# Fitting a minibinder to a methyltransferase surface

Charged side chains need partners when an interface takes away their water, while aromatic rings need close nonpolar neighbours. This site, on a methyltransferase family protein from Micrococcales, presents both to a 63-residue minibinder. All structures and binding outcomes here are computed, and none has been checked by experiment.

Target sequence: MARDADERQRLGRAFQVGGARYDRLRPSYPIDAVRWLVGSTEPLRVVDIGAGTGKLTAQIVDLGHAVTAVEPSADMADQLTAHLPDVAVSHGSGEATGLPDRSADVVVYGQAWHWADPVAASAEAARILAVGGHLGLIWNFLDLRDARMAALDAASHDLDQGSTENSSSAKSVGAQFGEPAVREFIWSLPTSTRDLADRVTTRSYYLAADKPGQQHLRELCAETVEREFGPIGDTVVEVPHRTIAYRFAIG

Starting binder: MEDLTAEQLRDLFQEAMEENNPKTAKKILKKYYEQFPDDEGSDFGKYLYKRFKKKFPDFEKKI

Co-folded model of the target and the binder:
Amino acid sequence: MARDADERQRLGRAFQVGGARYDRLRPSYPIDAVRWLVGSTEPLRVVDIGAGTGKLTAQIVDLGHAVTAVEPSADMADQLTAHLPDVAVSHGSGEATGLPDRSADVVVYGQAWHWADPVAASAEAARILAVGGHLGLIWNFLDLRDARMAALDAASHDLDQGSTENSSSAKSVGAQFGEPAVREFIWSLPTSTRDLADRVTTRSYYLAADKPGQQHLRELCAETVEREFGPIGDTVVEVPHRTIAYRFAIG
Amino acid sequence: MEDLTAEQLRDLFQEAMEENNPKTAKKILKKYYEQFPDDEGSDFGKYLYKRFKKKFPDFEKKI
Repeated sequence: MARDADERQRLGRAFQVGGARYDRLRPSYPIDAVRWLVGSTEPLRVVDIGAGTGKLTAQIVDLGHAVTAVEPSADMADQLTAHLPDVAVSHGSGEATGLPDRSADVVVYGQAWHWADPVAASAEAARILAVGGHLGLIWNFLDLRDARMAALDAASHDLDQGSTENSSSAKSVGAQFGEPAVREFIWSLPTSTRDLADRVTTRSYYLAADKPGQQHLRELCAETVEREFGPIGDTVVEVPHRTIAYRFAIG
Repeated sequence: MEDLTAEQLRDLFQEAMEENNPKTAKKILKKYYEQFPDDEGSDFGKYLYKRFKKKFPDFEKKI
């Protein structure tokens, strides 16, 4: 029956997408954005909440700051420790870090604020921040203001029947903080046209789609990449990205 | 690679959440618990489910 066939196809196809391809297509933050996010050339005490496996943590350590990582997933925290053995890790969350009052100069969330309960996480960030400290939030995006990227994004969502909600998670930061300073960093990632066409295979809706839907998305994305960027292959193109960073002074 | 990492699955779950796709988000969450069963009853597992229910409170109402 169709459901059983779809389940077998999903298990054999959708969840066999390589993690290396995923990682290759999901870059770290520009160092200028991380420097601005922390906001000092002098060593600070920085708490990286929702640190995951430590990609942002590592960048902040490289800038010369003392970092404590907060990560609720034991698996991700173990990988962070293997990568960064000198970084302290708390197995707490953004809502309950386990850290002392006023123990941080900066609290940051990299691709992570949207996980948090914003009322509780704002209160916790305010509790652990020292006087004069700030909360920093940072996200990477493909730059969809580029018409070629907008066309590819539209092609990759062809089977998605839902609508996109217009909310911004940064607006949810609580009244403990003032109005944010906001910076946008525009940059490009060198990417082969093959990898760009294959990017759709790393997306959640592709992984959830059945085999005919997956084939349709691959074909439509490949057609779009050929039209907008050139022949599918090893040719490298510059894929535009934007990084949005916020700093919220404790009020 | 046959399986994704915990971080990759978490990121994919959040992607589906941001795109207002509860069916996909639920499928990804189920796959997460299949691969990382110790997290299902953990504080982290409860955290993921709490976010799902808050964003899509009516999705499982018919259940």

Each variant is made from the running best, initially the starting binder, and compared with it. Residues belong to the binder unless marked as the target's.

## 1. Y47M and K54R

How do Y47M and K54R affect predicted binding strength?

Prediction: It is about unchanged, so the starting binder stays.

In helix 4, Y47 lies against target E95 and hydrogen-bonds to the backbone of target W115. Methionine trades these for contact with target P72, which may compensate. R54 loses only a glancing touch on target D117.

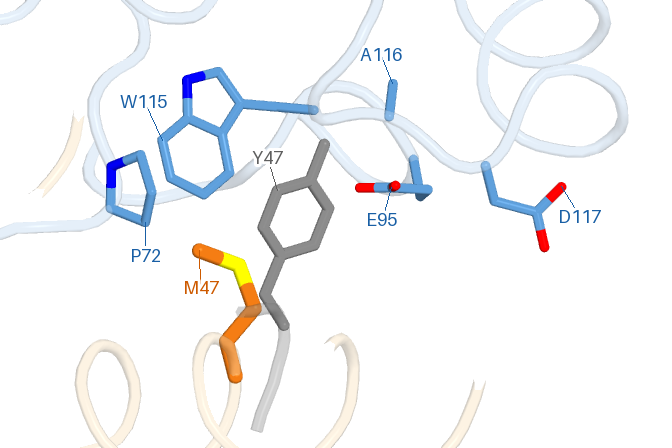
Y47M near target P72, E95 and W115, with the old side chain gray, the new one orange and target residues blue. The close-ups each come from a single predicted structure, whose polar contacts are dashed; the text follows the consensus of the predictions, so the two can differ.

## 2. A6T and E15K

Would A6T with E15K improve on the running best?

Prediction: No, a setback.

In helix 1, A6 touches target M76, while E15 forms salt bridges with target R26 and R203 and hydrogen-bonds to target S204. The variant cannot be placed reliably. A lysine facing arginines plausibly repels them, though A6T may contribute.

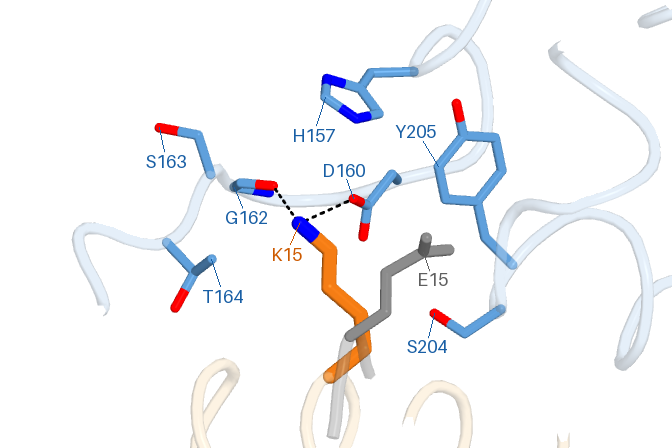
E15K with target H157, D160, S204 and Y205.

## 3. L12Y and L48I

Is the L12Y, L48I variant better, worse or the same as the running best?

Prediction: Worse.

L12 nestles among target Y22, R203, S204 and L207, and L48 rests on target W115. No dependable pose emerges after the swaps. Tyrosine may be too bulky here, but its effect cannot be separated from isoleucine's.

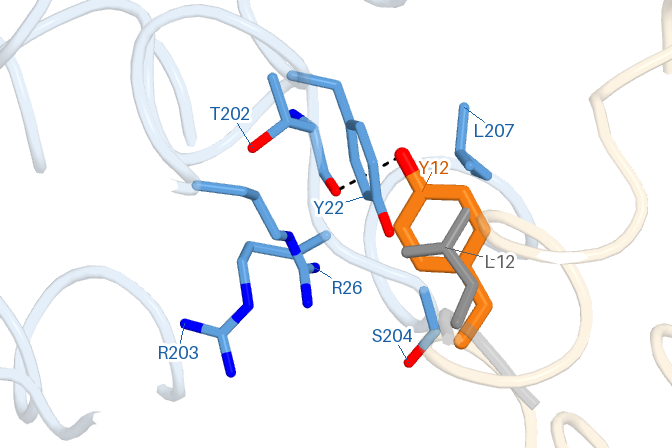
L12Y with target Y22, R203, S204 and L207.

## 4. Q14T and I28N

Do Q14T and I28N push modelled affinity up or down?

Prediction: Down.

Q14 lies against target H114 and W115, while I28, in helix 2, grazes target F15 and S204. The variant's placement is uncertain. Threonine may lack reach, or polar asparagine may disturb the binder's own packing.

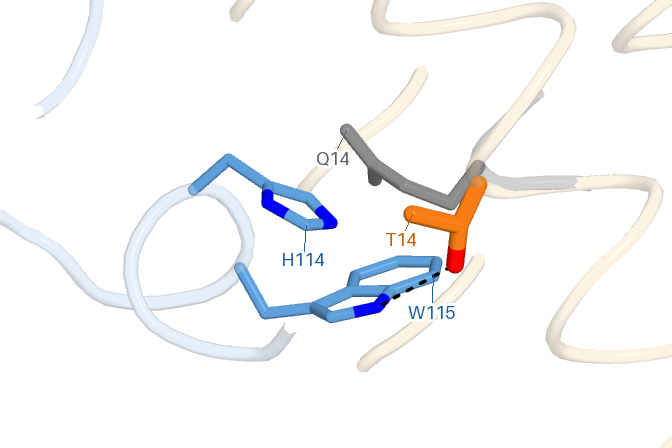
Q14T with target H114 and W115.

## 5. Q8R and E18L

What's the verdict on Q8R with E18L?

Prediction: Neutral, and neither swap is kept.

R8 retains contact with target Y22 but loses glutamine's hydrogen bonds to target G19 and D23. L18 replaces a hydrogen bond to target H114 with packing against target H114 and N166. Gains and losses may cancel.

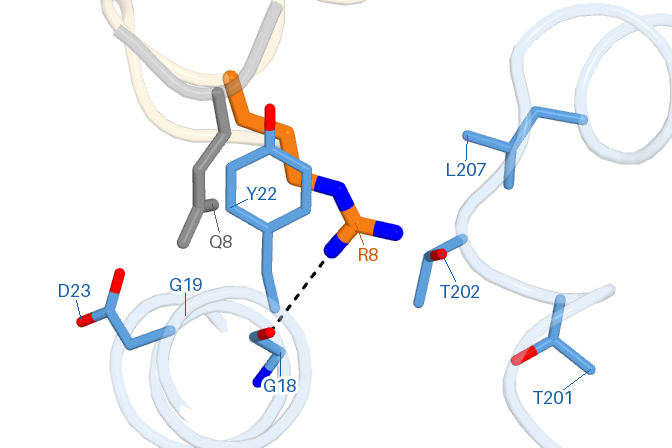
Q8R with target G19, Y22 and D23.

## 6. L12A and Q14K

Could L12A and Q14K weaken the modelled interaction?

Prediction: Unlikely; they should strengthen it. This variant becomes the running best.

Of leucine's partners, A12 keeps only target S204. K14 stays against target W115 and adds a hydrogen bond to the backbone of target Q111. The binder shifts, bringing L4 onto target L207 and breaking E7's salt bridge with target K55. A smaller residue 12 may allow better seating, though either swap could drive the gain.

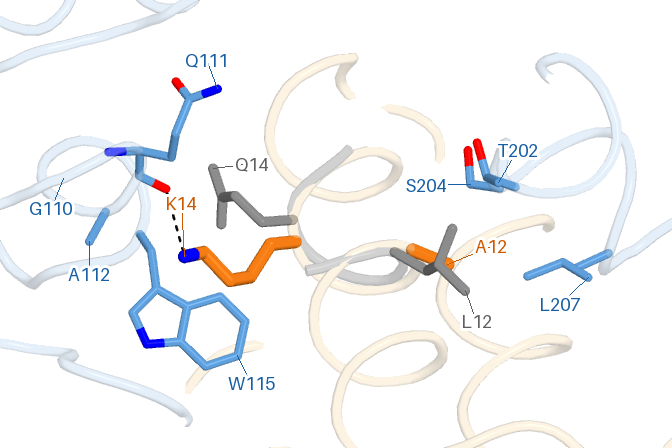
L12A and Q14K with target Q111, W115 and S204.

## 7. Q8Y and D38H

What do Q8Y and D38H do to computed binding strength?

Prediction: It decreases.

Y8 stays on target Y22 and also reaches target T201 and T202. In helix 3, however, H38 loses aspartate's salt bridge with target R3, and the binder moves, parting I28 from target A208. These losses may outweigh tyrosine's additions, or the ring itself may fit poorly.

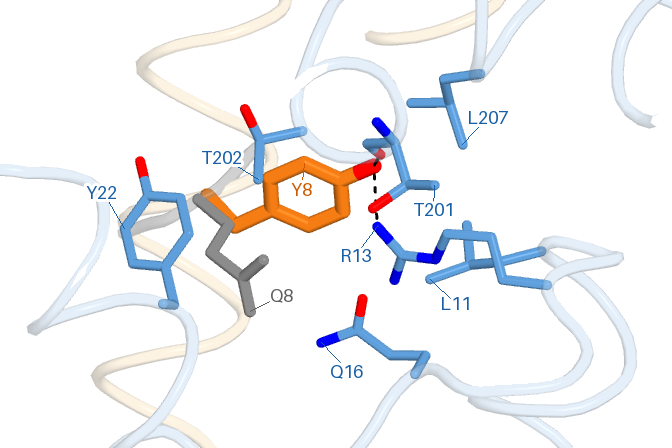
Q8Y with target Y22, T201 and T202.

## 8. L4I and Q8Y

Would adopting L4I and Q8Y improve the design?

Prediction: No, a step back.

Beforehand, loop residue L4 touches target L207 and Q8 touches target Y22. Afterwards there is no trustworthy pose, so contacts cannot explain the result. Q8Y again accompanies a loss, which casts suspicion on it without isolating it.

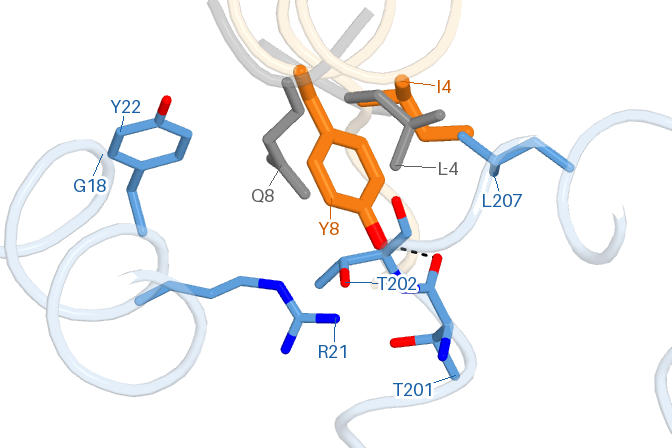
Q8Y and L4I with target Y22, T202 and L207.

## 9. A12L and A16K

Is the A12L, A16K variant better than the running best, worse or the same?

Prediction: Far worse.

Both alanines sit by target S204, A16 only just reaching it. The variant finds no convincing placement, perhaps because larger side chains crowd this spot. The starting binder accommodates L12, so the trouble may lie with K16 or with leucine in the shifted pose.

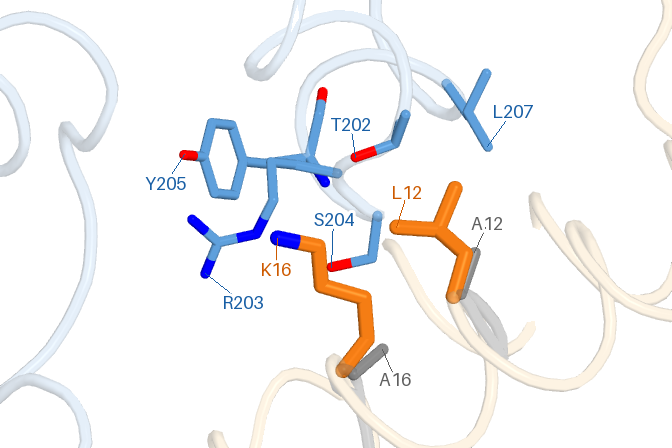
A12L and A16K, laid onto the earlier design's pose, with target R203, S204 and Y205.

## 10. A6K and E18L

Which way do A6K and E18L move expected affinity?

Prediction: Up, and both join the running best.

A6 merely brushes target F15 and M76, whereas K6 forms a salt bridge with target D75. L18 gives up hydrogen bonds to target H114 and N166 but extends its packing to target W139 and F141, rings that suit a nonpolar side chain. Since E18L is neutral alongside Q8R, its own share remains unclear.

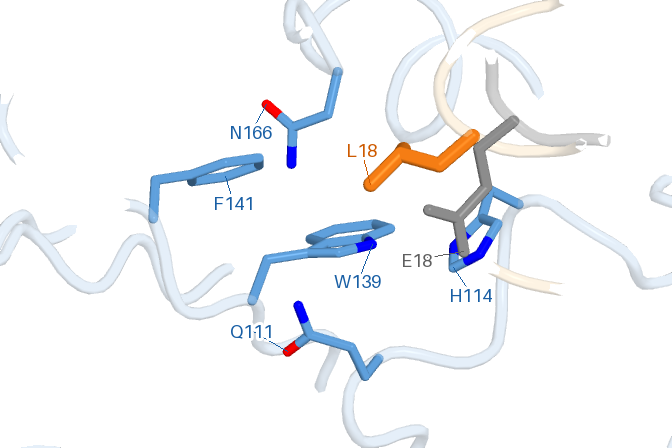
E18L with target H114, W139, F141 and N166.

## 11. E19L and Y47E

What's the verdict on E19L with Y47E?

Prediction: Neutral, so the running best stands.

L19 loses a salt bridge with target R203 but escapes the like charge of target D160 and meets target Y205. E47 gives up tyrosine's packing and sits near acidic target E95. Meanwhile E7 regains its salt bridge with target K55, possibly offsetting the losses.

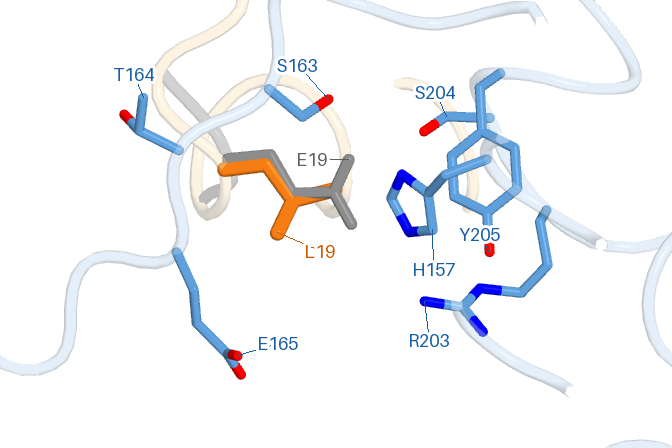
E19L with target H157, T164, R203 and Y205.

## 12. Q8Y and R10W

Could Q8Y and R10W weaken the predicted interaction?

Prediction: Yes, they likely do.

Y8 adds hydrogen bonds to the backbone of target T201 and T202. W10 leans on target W115 but cannot replace arginine's salt bridge with target E71, and K14 loses its bond to target Q111. The lost polar pairings may matter more than the new contacts.

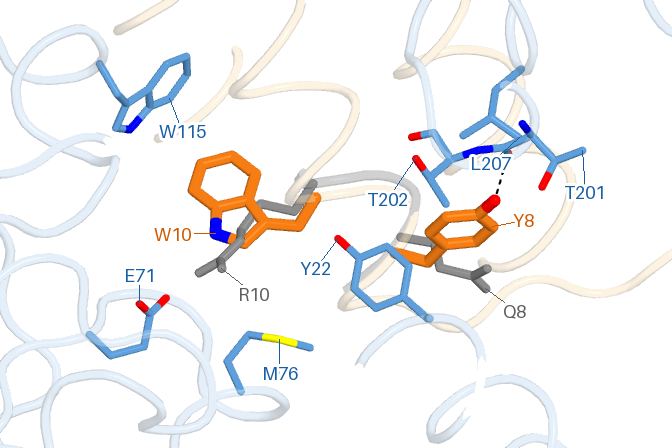
R10W and Q8Y with target Y22, E71, W115 and T202.

## 13. R10E and D11S

How does modelled binding strength respond to R10E and D11S?

Prediction: It falls.

S11 preserves aspartate's hydrogen bond to target Y22, though not its packing. E10 turns the salt bridge with target E71 into a meeting of negative charges, and K14 again releases target Q111. Together with the previous variant, this suggests that position 10 needs a positive charge.

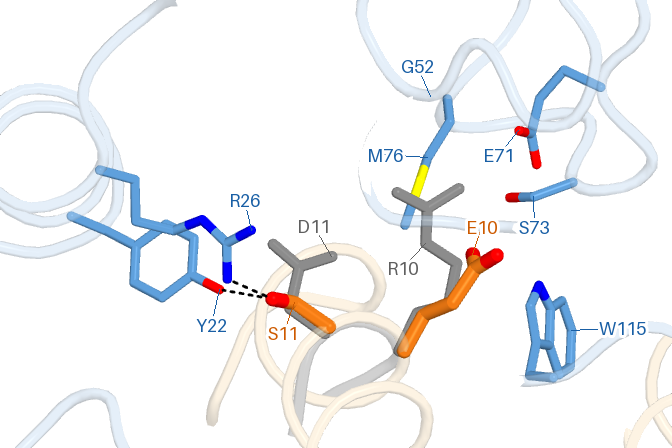
R10E and D11S with target Y22, R26 and E71.

## 14. E15D and Y47E

Would the E15D, Y47E variant be an improvement?

Prediction: No, it loses ground.

The shorter D15 pairs with target R26 and R203 but loses glutamate's hydrogen bonds to target S204. E47 loses tyrosine's hydrogen bond to target E95. Because Y47E is tolerated alongside E19L, lost reach at position 15 is the likelier cause.

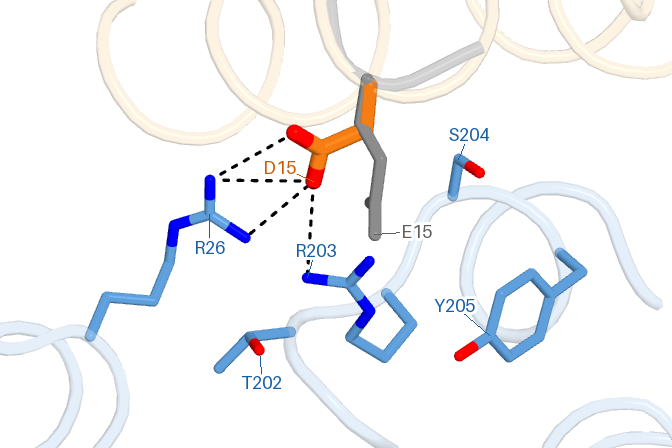
E15D with target R26, R203 and S204.

## 15. L4Y and D43L

Do L4Y and D43L leave the design better, worse or the same?

Prediction: Better, and both are carried forward.

Y4 keeps leucine's contact with target L207 and adds a hydrogen bond to target Q214, as a ring bearing a hydroxyl can. L43 skims target H91, where aspartate has no lasting partner. K31 also gains a bond to the backbone of target L207, so this patch may account for the gain.

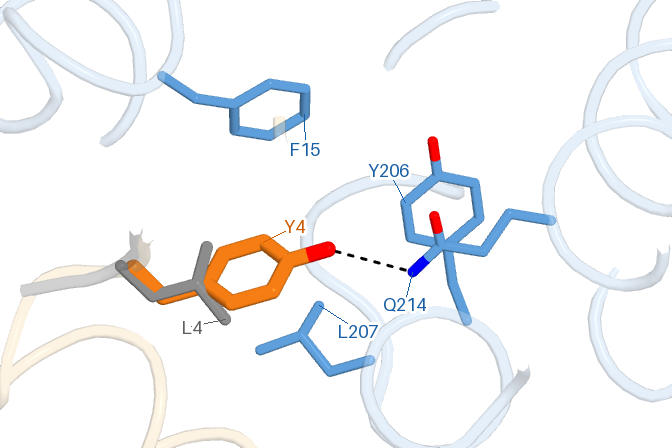
L4Y with target L207 and Q214.

## 16. E19T and Y47K

Do E19T and Y47K send computed affinity up or down?

Prediction: Down.

T19 gives up target H157 and R203 for faint contacts around target T164. K47 forms a salt bridge with target E95 but sheds tyrosine's packing against target P72, S93 and W115. The new charge pair apparently cannot cover the combined losses.

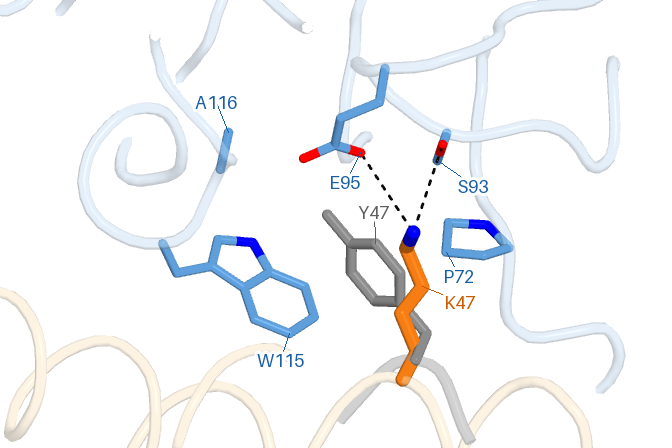
Y47K with target P72, S93, E95 and W115.

## 17. E19L and Y47E

What's the verdict on E19L and Y47E in the current running best?

Prediction: Neutral again, and neither is kept.

L19 exchanges target H157 and R203 for target T164 and Y205. E47 again faces the like charge of target E95, and R51 loses contact with target A116 and D117. The contacts do not fully explain why this costs so little.

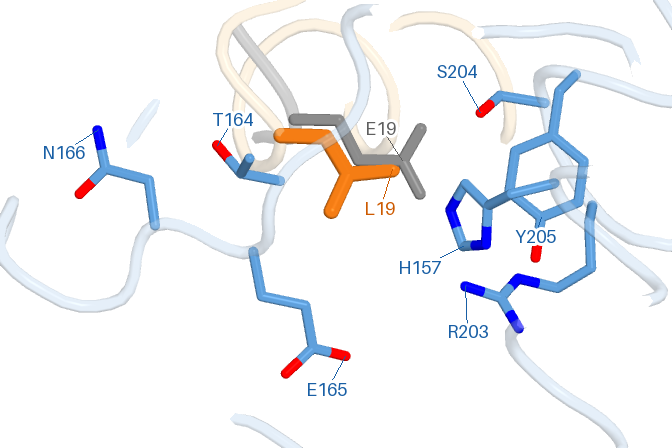
E19L with target T164, R203 and Y205.

## 18. F44L and L48M

Could F44L and L48M weaken the computed interaction?

Prediction: Unlikely; it should strengthen, and both swaps are kept.

L44 holds target P72 and S73 but loses target M76, while M48 takes over leucine's contact with target W115. Neighbouring L43 now settles against target P72, H91 and G92. Removing the ring may let helix 4 fit more closely, though flexible methionine could also help.

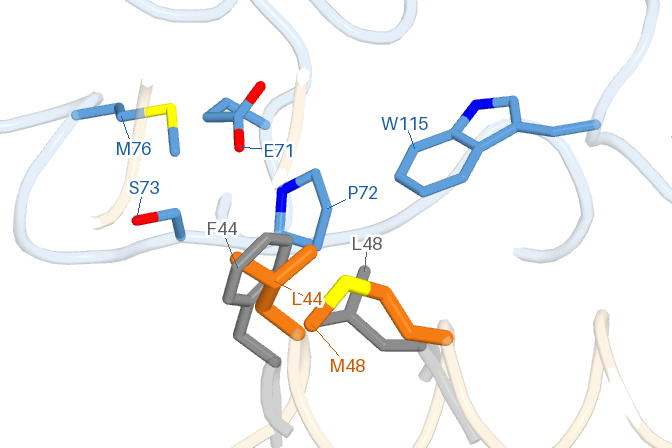
F44L and L48M with target P72, S73, M76 and W115.

## What this target wants from a binder

The overall best carries L4Y, A6K, L12A, Q14K, E18L, D43L, F44L and L48M. It is predicted to be far better than the start, with a confidently modelled interface.

Final binder: MEDYTKEQLRDAFKEAMLENNPKTAKKILKKYYEQFPDDEGSLLGKYMYKRFKKKFPDFEKKI

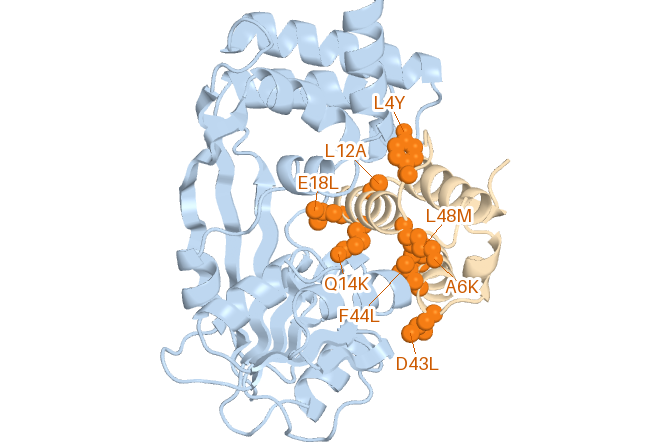
The whole final complex, with the target pale blue, the binder pale orange and side chains that differ from the start as orange spheres.

Because the swaps come in pairs, single-position preferences are inferences. Along helix 1, the predictions favor matched charges with enough reach: K6 for target D75, R10 for target E71, and E15 for target R203, with a hydrogen bond to target S204. They also favor a small residue at 12, lysine at 14 to reach the target backbone, and leucine at 18 against target W139 and F141.

Around target W115, the predictions favor nonpolar cover from F13, M17, Y47 and M48. Leucines at 43 and 44 suit target P72, and tyrosine at 4 links target L207 and Q214. Positions 19 and 47 tolerate leucine with glutamate, but not threonine with lysine.

The predictions argue against reversing the charge at 10 or 15, placing tryptophan at 10, shortening E15, and enlarging 12 and 16 together. Every variant with tyrosine at 8 also fares worse, even where it adds contacts, so a new contact is best weighed against whatever the variant gives up.